Recognition of a Methylophaga HPt domain by a minibinder

A protein surface that mixes oily and charged groups poses a double problem: a partner has to cover the hydrocarbon without stranding the charges away from water. The site considered here, on an HPt domain-containing protein from Methylophaga, is of this kind. Its helices and an adjoining loop display leucines and methionines alongside small residues and several basic side chains. The binder is an 86-residue miniprotein that meets the site with its second and fourth helices.

Every structure and outcome here is a computed view of the interface, and none is a laboratory measurement.

Target sequence: MERETTHALWDREGAYNRLLNDEALLQKMMQMFLDNVEKAMSVLESSRSQKDFVSIKAHAHKLKGSASAVGALRVVDDCIAIEEAANATDIERIESEMSLLKNDISDIQLTMTDYLNHNTT

Starting binder: SKKELFKELIEVAKEVAKASGLSEEEKGVIVRLIRSPRAIMIEKEIKEVAELLRKMAGSSLQDILFDLASKFIDIEKAAEARARAQ

In silico complex, binder last:
């Protein structure tokens, strides 16, 4: 977390623009992302524990897509790194990148939950 | 035509929403999301999104929306690549 990343944690404006500048749709997509992210993390961890590199790559790719849709760009970077590590069958790197992903998921959950709480009243 | 293919895509989305037991509001979310990349899609991509949706009949709203979003990222990247080439 101390080192520079190539992306902000959350690019709300980019996500907003892709959703036709529709705030209600953006917030609905954000809530769906938040409601599913724990399941996505659990499936990814299960795939890692089984050393199923094909499944690790597939689930990281899927999480990357949904994170991109809501502008969670740091999560996107983490998923790219996990895909690369799975291609290389580098289990140690997968574990370190998943640890970073966990932290970034925690951060985006807090940020988006705070946003939704302050923008639904 | 592209316009007619997109109308067919909307109908596929409605059929898949029905097969998945989604409410009218949930169906509306899918339709709005599909319209987002309309201007940048080519006919092949419209057909691909329709096939993706058909495979998701019976899936949850969340799975449908996130798989669509993943496909739309690929479509955006392809459109950018076409723009750079010409």
């Amino acid at each position: 977390m101390e080192r520079e990343t190539t992306h902000a944690l959350w690019d709300r404006e980019g996500a907003y623009n892709r959703l036709l500048n529709d705030e209600a749709l953006l917030q609905k997509m954000m809530q769906m992302f938040l409601d599913n992210v724990e399941k996505a993390m659990s499936v990814l961890e299960s795939s890692r524990s089984q050393k199923d590199f094909v499944s690790i790559k597939a689930h990281a790719h899927k999480l990357k897509g949904s994170a991109s849709a809501v502008g969670a760009l740091r999560v996107v970077d983490d998923c790219i790194a996990i895909e690369e590590a799975a291609n290389a069958t580098d289990i140690e790197r997968i574990e370190s990148e998943m640890s970073l992903l966990k932290n970034d998921i925690s951060d985006i959950q807090l940020t988006m939950t705070d946003y939704l709480n302050h923008n639904t009243t | 035509s592209k316009k007619e293919l997109f109308k067919e895509l909307i109908e596929v989305a409605k059929e898949v929403a029905k097969a998945s037991g989604l409410s009218e509001e949930e169906k509306g979310v899918i339709v709005r999301l599909i319209r987002s990349p309309r201007a940048i899609m080519i006919e092949k991509e419209i057909k691909e999104v329709a096939e993706l949706l058909r495979k998701m009949a019976g899936s949850s709203l969340q799975d449908i929306l996130f798989d669509l979003a993943s496909k739309f990222i690929d479509i955006e990247k392809a459109a950018e690549a076409r723009a750079r080439a010409q």

Each mutant is made from the running best, initially the starting binder, and compared with it. Swaps are carried forward only when they improve the prediction.

1. After E25Q+R32M, the predicted affinity for the target is about the same. Both swaps lie in helix 2, where neither glutamate nor glutamine at position 25 keeps a contact with the target. Binder Arg32 forms a salt bridge with target Asp22, whereas the methionine rests against target Leu20. A nonpolar contact may be making up for the lost ion pair.

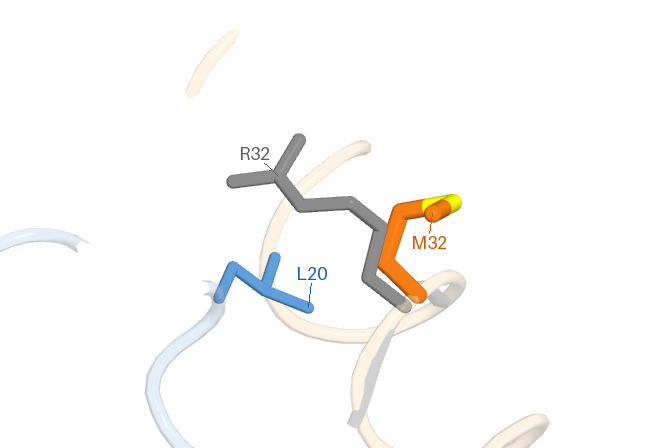
R32M beside target Leu20, with the old binder laid onto the new pose, the old side chain in gray, the new one in orange and the target residue in blue. Only one of the repeated predictions is pictured each time, with dashes for its possible hydrogen bonds; some don't hold up in repeat predictions, and the text doesn't count them.

2. If F66T is made, the binder is expected to bind equally well. Phe66, in binder helix 4, lies against target Met32 and Ser66. The smaller, more polar threonine keeps the serine contact and exchanges the methionine for target Lys62, so the ring appears dispensable in this setting.

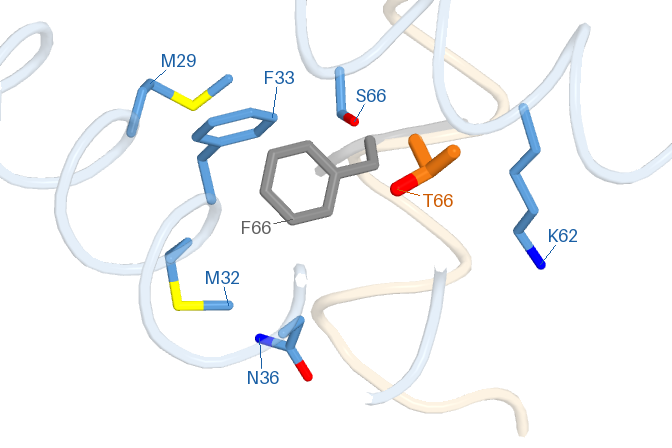
F66T with target Met29, Met32, Phe33, Asn36, Lys62 and Ser66.

3. If Q62N is introduced, modelled binding stays about the same. Shortened by a methylene, this helix 4 amide still meets target Met32 and adds a hydrogen bond to target Asn36. Binder Ser36 also settles against target Leu19 and Leu20. The additions bring no clear benefit, perhaps in part because an exposed hydrogen bond only replaces one to water.

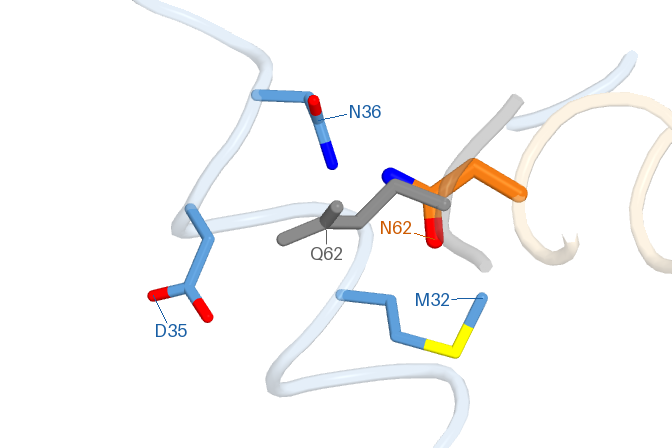
Q62N with target Met32, Asp35 and Asn36.

4. I'd call F66Y neutral for predicted binding. The hydroxylated ring stays on target Ser66 and contacts target Gly65 in place of Met32. In helix 2, binder Val29 and Leu33 close up on target Leu25 and Leu19, respectively. The packing is redistributed with no evident gain.

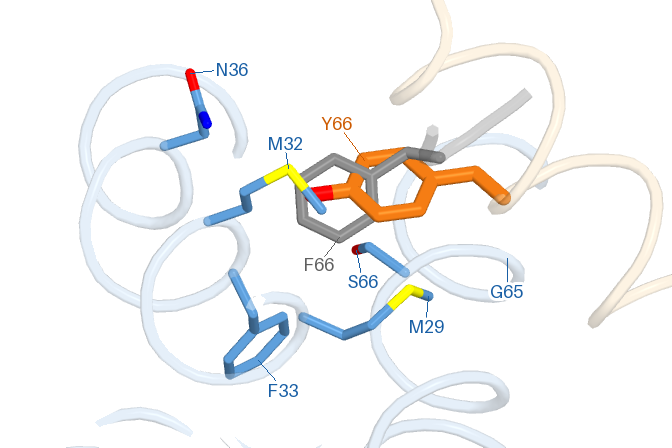
F66Y with target Met29, Met32, Phe33, Asn36, Gly65 and Ser66.

5. In the D67L+A69Q mutant, the computed interaction is weakened. Before these helix 4 swaps, binder Asp67 has no lasting partner, while binder Ala69 sits against the target's own Ala69. The mutant cannot be placed reliably, so its contacts are unknown. Glutamine may crowd the close approach of the alanines, although this pair of swaps cannot by itself establish that.

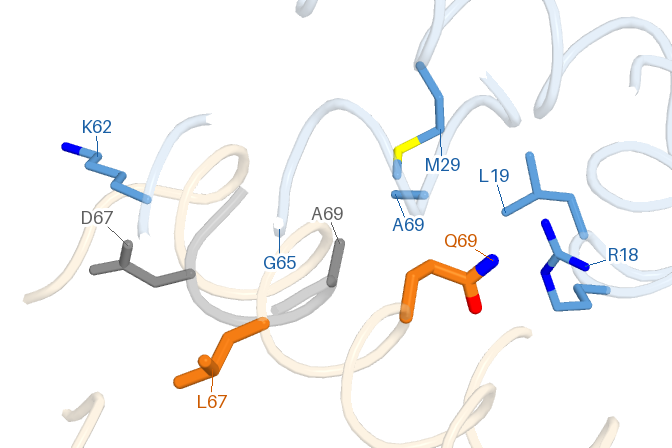
D67L+A69Q with target Arg18, Leu19, Met29, Lys62, Gly65 and Ala69.

6. After V29R+E76S, the predicted affinity is lower. Binder Val29 in helix 2 originally grazes target Leu25, and binder Glu76 in helix 4 just reaches target Arg18. No trustworthy arrangement emerges for the mutant. Adding a cation and removing an anion may both be unwelcome at a site bearing Arg18 and Lys28, but the effects are not separated.

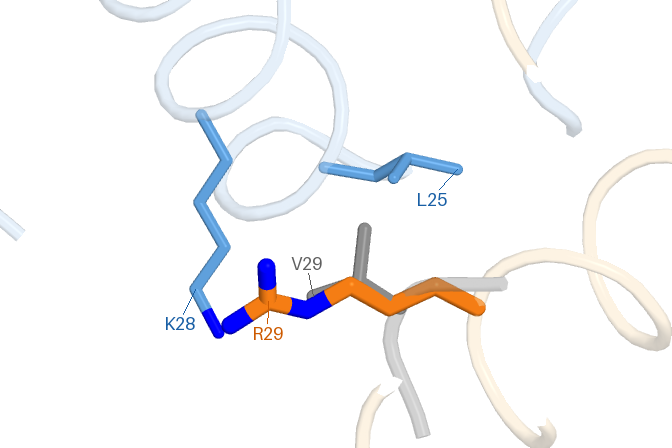
V29R with target Leu25 and Lys28.

7. If L33A+L61F is made, the binder is predicted to hold the target equally well. Binder Leu33 in helix 2 only brushes target Leu19, and the alanine makes a similarly faint contact with target Arg18. Position 61 in helix 4 stays unengaged with either residue, while binder Ile73 gains contact with that arginine. Trimming Leu33 probably costs little because it contributes little.

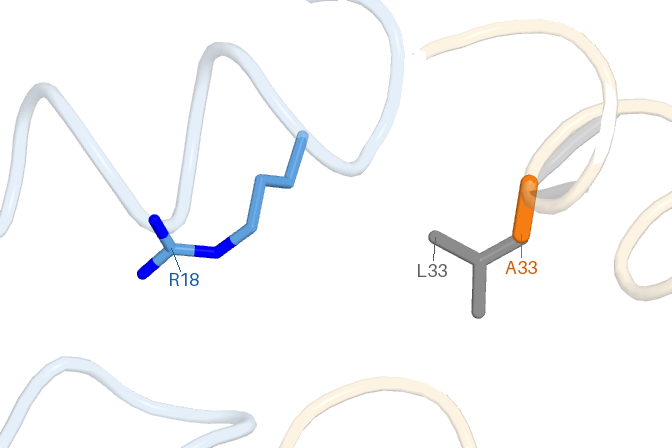
L33A with target Arg18, the old binder laid onto the new pose.

8. If F66R is introduced, binding is expected to weaken. The phenylalanine's contacts with target Met32 and Ser66 give way to a complex too uncertain to interpret. Since threonine and tyrosine are tolerated, charge is a likelier cause than polarity or loss of the ring: a guanidinium group would have to shed water close to target Lys62.

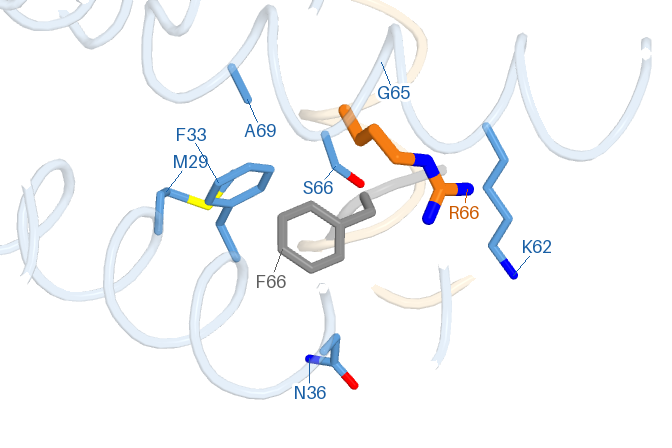
F66R with target Met29, Phe33, Asn36, Lys62, Gly65, Ser66 and Ala69.

9. I'd call D67Q neutral for modelled binding. Binder Asp67 has no persistent contact, and glutamine extends only far enough to skim target His61. At this stage the position seems peripheral, and its charge unimportant.

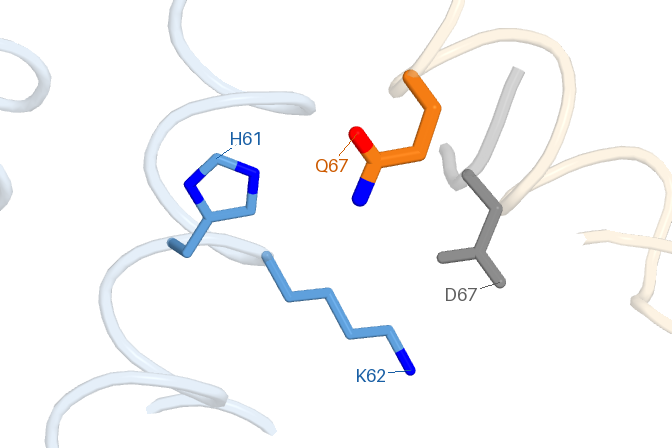
D67Q with target His61 and Lys62.

10. In the F66M mutant, the predicted interaction is preserved. Methionine retains the contact with target Ser66 but not the one with target Met32. A flexible, uncharged chain apparently covers this patch about as well as a ring does.

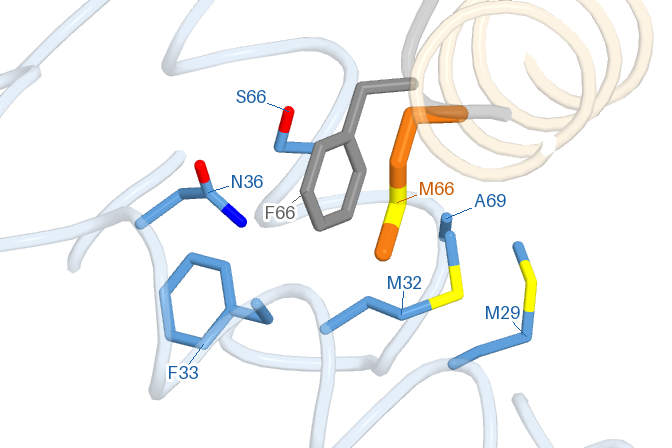
F66M with target Met29, Met32, Phe33, Asn36, Ser66 and Ala69.

11. After F66I, the computed affinity is essentially unchanged. Isoleucine leaves target Met32 and lies over target Gly65 and Ser66. Aromatic, branched and unbranched side chains all serve here, which supports the inference that arginine's difficulty is its charge.

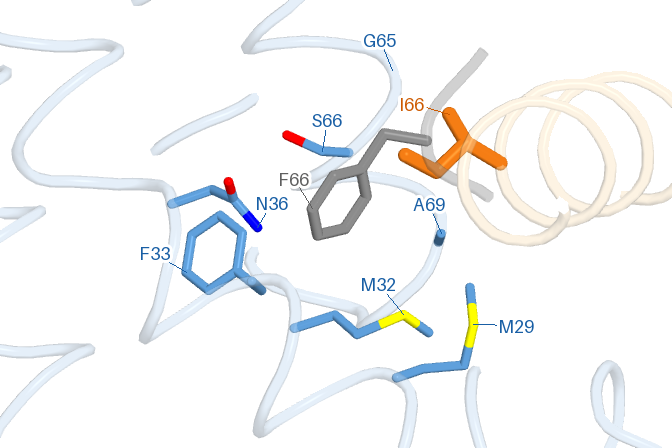
F66I with target Met29, Met32, Phe33, Asn36, Gly65, Ser66 and Ala69.

12. If D67L is made alone, the binder is expected to bind equally well. Neither aspartate nor leucine engages the target consistently. The loss in mutant 5 therefore points to A69Q, either by itself or in combination with the leucine.

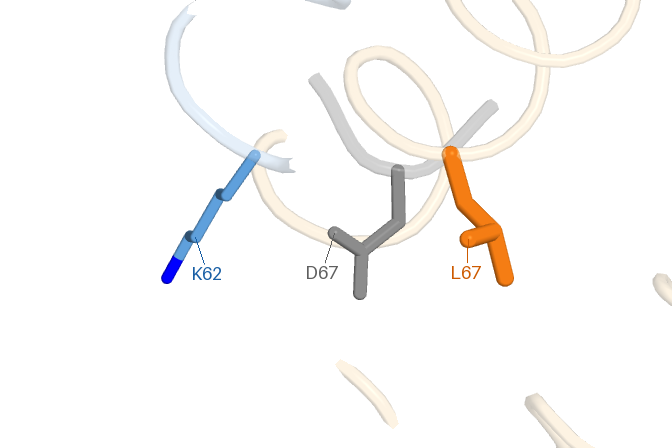
D67L with target Lys62.

13. If S70A+I73Y is introduced, predicted binding improves. In helix 4, binder Ser70 only grazes target His61 and Gly65, whereas alanine sits snugly on the glycine. Binder Ile73 contacts target Ser68, and tyrosine extends that coverage to target Arg18 and Leu73 as the pose shifts. A methyl group plausibly suits the bare backbone at a glycine, and a broad ring can span more surface, but neither swap can be credited separately. This mutant becomes the running best.

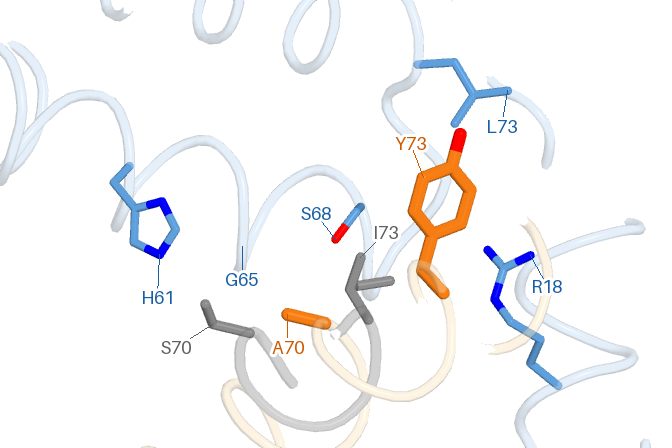
S70A+I73Y with target Arg18, His61, Gly65, Ser68 and Leu73.

14. I'd call E76D neutral for predicted binding. In the new running best, binder Glu76 lies along target Arg18 and forms a salt bridge with it, and the shorter aspartate does likewise. Binder Arg32 also regains its ion pair with target Asp22. The flexible target arginine can presumably reach either acid.

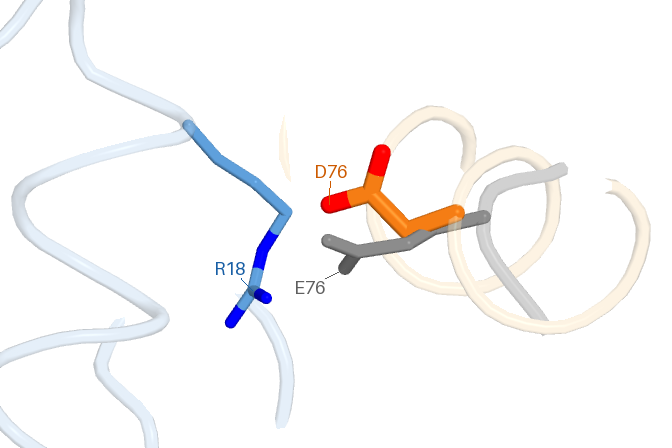
E76D with target Arg18.

15. In the L33F mutant, the modelled interaction is greatly strengthened. Binder Leu33 by now rests on target Leu19, and phenylalanine reaches target Met29 as well. The pose shifts: binder Arg32 pairs with target Asp22, binder Ser36 meets target Leu19, and binder Leu61 meets target Met32. In exchange, binder Phe66 and Ala69 leave target Ala69, and binder Ala70 leaves target Gly65. The ring seems to fill a hydrophobic space that leucine cannot, outweighing those losses. L33F joins the running best.

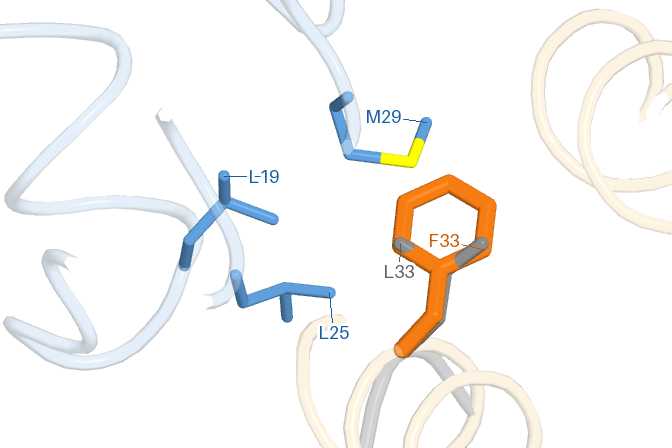
L33F with target Leu19, Leu25 and Met29, the old binder laid onto the new pose.

16. After L65M, the predicted affinity is higher. Both side chains at this helix 4 position lie against target Met29 and Met32. Elsewhere, binder Val29 gains contact with target Lys28 and binder Gln62 parts from target Met32. The unchanged partners at position 65 do not explain the gain, though an unbranched, polarizable chain may fit the methionines more closely. L65M is carried forward.

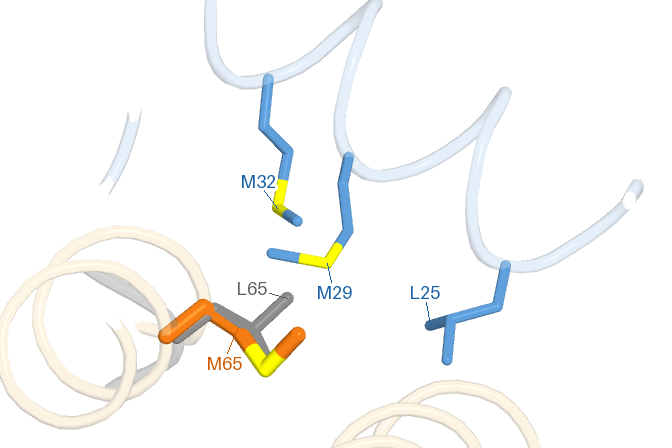
L65M with target Leu25, Met29 and Met32.

17. If E76Q is made, the binder is expected to bind equally well. The neutral amide gives up the salt bridge to target Arg18 and finds no regular partner, and binder Phe33 loses a contact with target Leu25. The ion pair seems to be worth little, as is common where water competes for the charges.

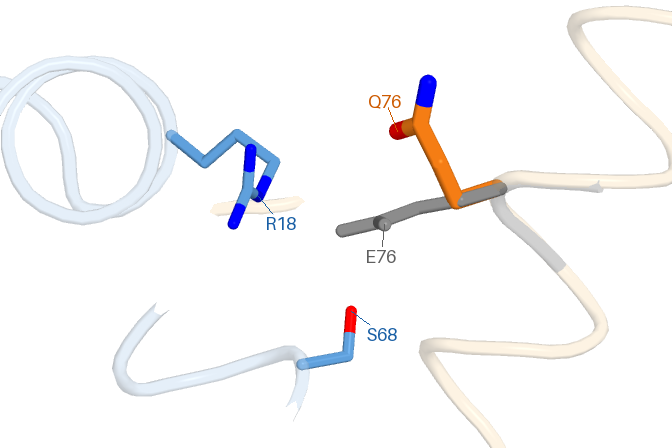
E76Q with target Arg18 and Ser68.

18. If R35I is introduced, computed binding stays about the same. Arginine and isoleucine at this helix 2 position both make only glancing contact with target Leu20. Binder Ser36 moves against that leucine, while binder Phe33 loses target Leu25. Added hydrophobicity probably achieves little where so little is buried.

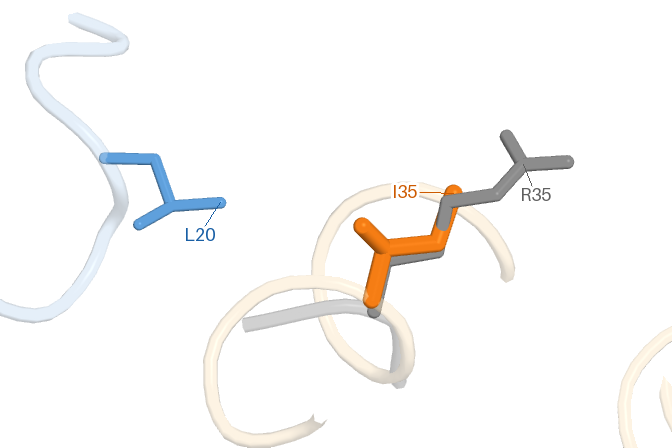
R35I with target Leu20.

19. I'd call E76K neutral for predicted binding. The salt bridge to target Arg18 is replaced by a close approach of like charges, but the lysine donates a hydrogen bond to target Ser68. That bond, or screening by water, may offset the repulsion.

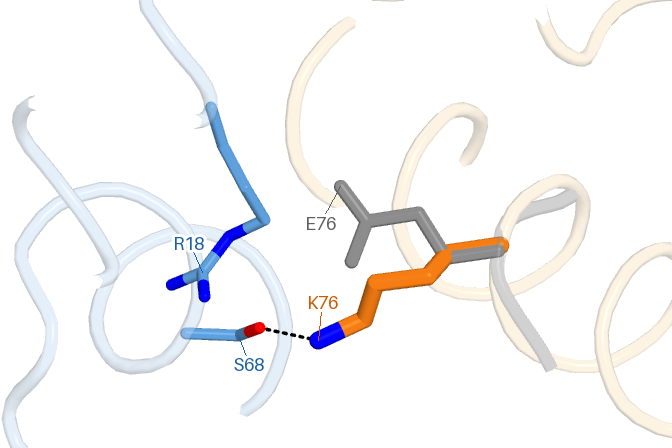
E76K with target Arg18 and Ser68.

The best design overall is mutant 16, which carries L33F+L65M+S70A+I73Y. Its interface is modelled with confidence, and it is predicted to bind far better than the starting binder.

Final sequence: SKKELFKELIEVAKEVAKASGLSEEEKGVIVRFIRSPRAIMIEKEIKEVAELLRKMAGSSLQDIMFDLAAKFYDIEKAAEARARAQ

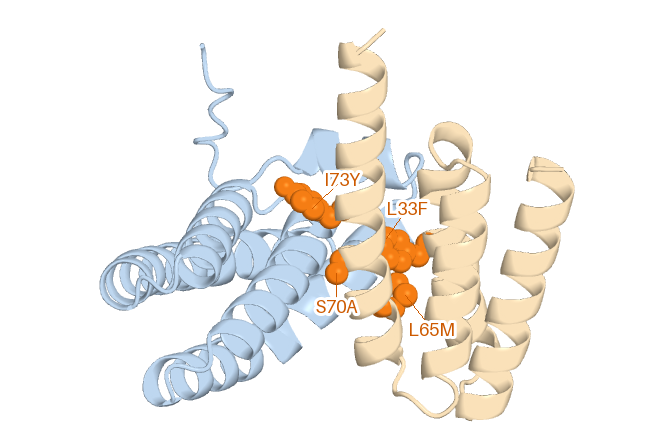
The whole final complex, with the target in pale blue, the binder in pale orange and the side chains that differ from the start as orange spheres.

The predictions favor, above all, a binder that covers the target's leucine and methionine patch. An aromatic ring at binder position 33 spans target Leu19, Leu25 and Met29, and a flexible methionine at 65 lies against target Met29 and Met32, with binder Val29 and Leu61 adding flanking contacts. Binder position 66 accepts every uncharged side chain tried, and its phenylalanine is broadly engaged in the final complex. Further along helix 4, the predictions favor keeping a small residue at 69, facing target Gly65, and combining alanine at 70 with tyrosine at 73, whose ring ends up against target Lys64, Ser68 and Val76.

Polar contacts surround this core: binder Arg32, Gln62, Asp67, Asp74 and Glu76 pair with target Asp22, Asn36, Lys62, His61 and Arg18, respectively. Binder position 76 tolerates even charge reversal, while 32, 62 and 67 tolerate swaps in the starting binder and 74 is untested. The changes to avoid, as modelled, are arginine at 66, arginine at 29 together with serine at 76, and probably a residue as large as glutamine at 69.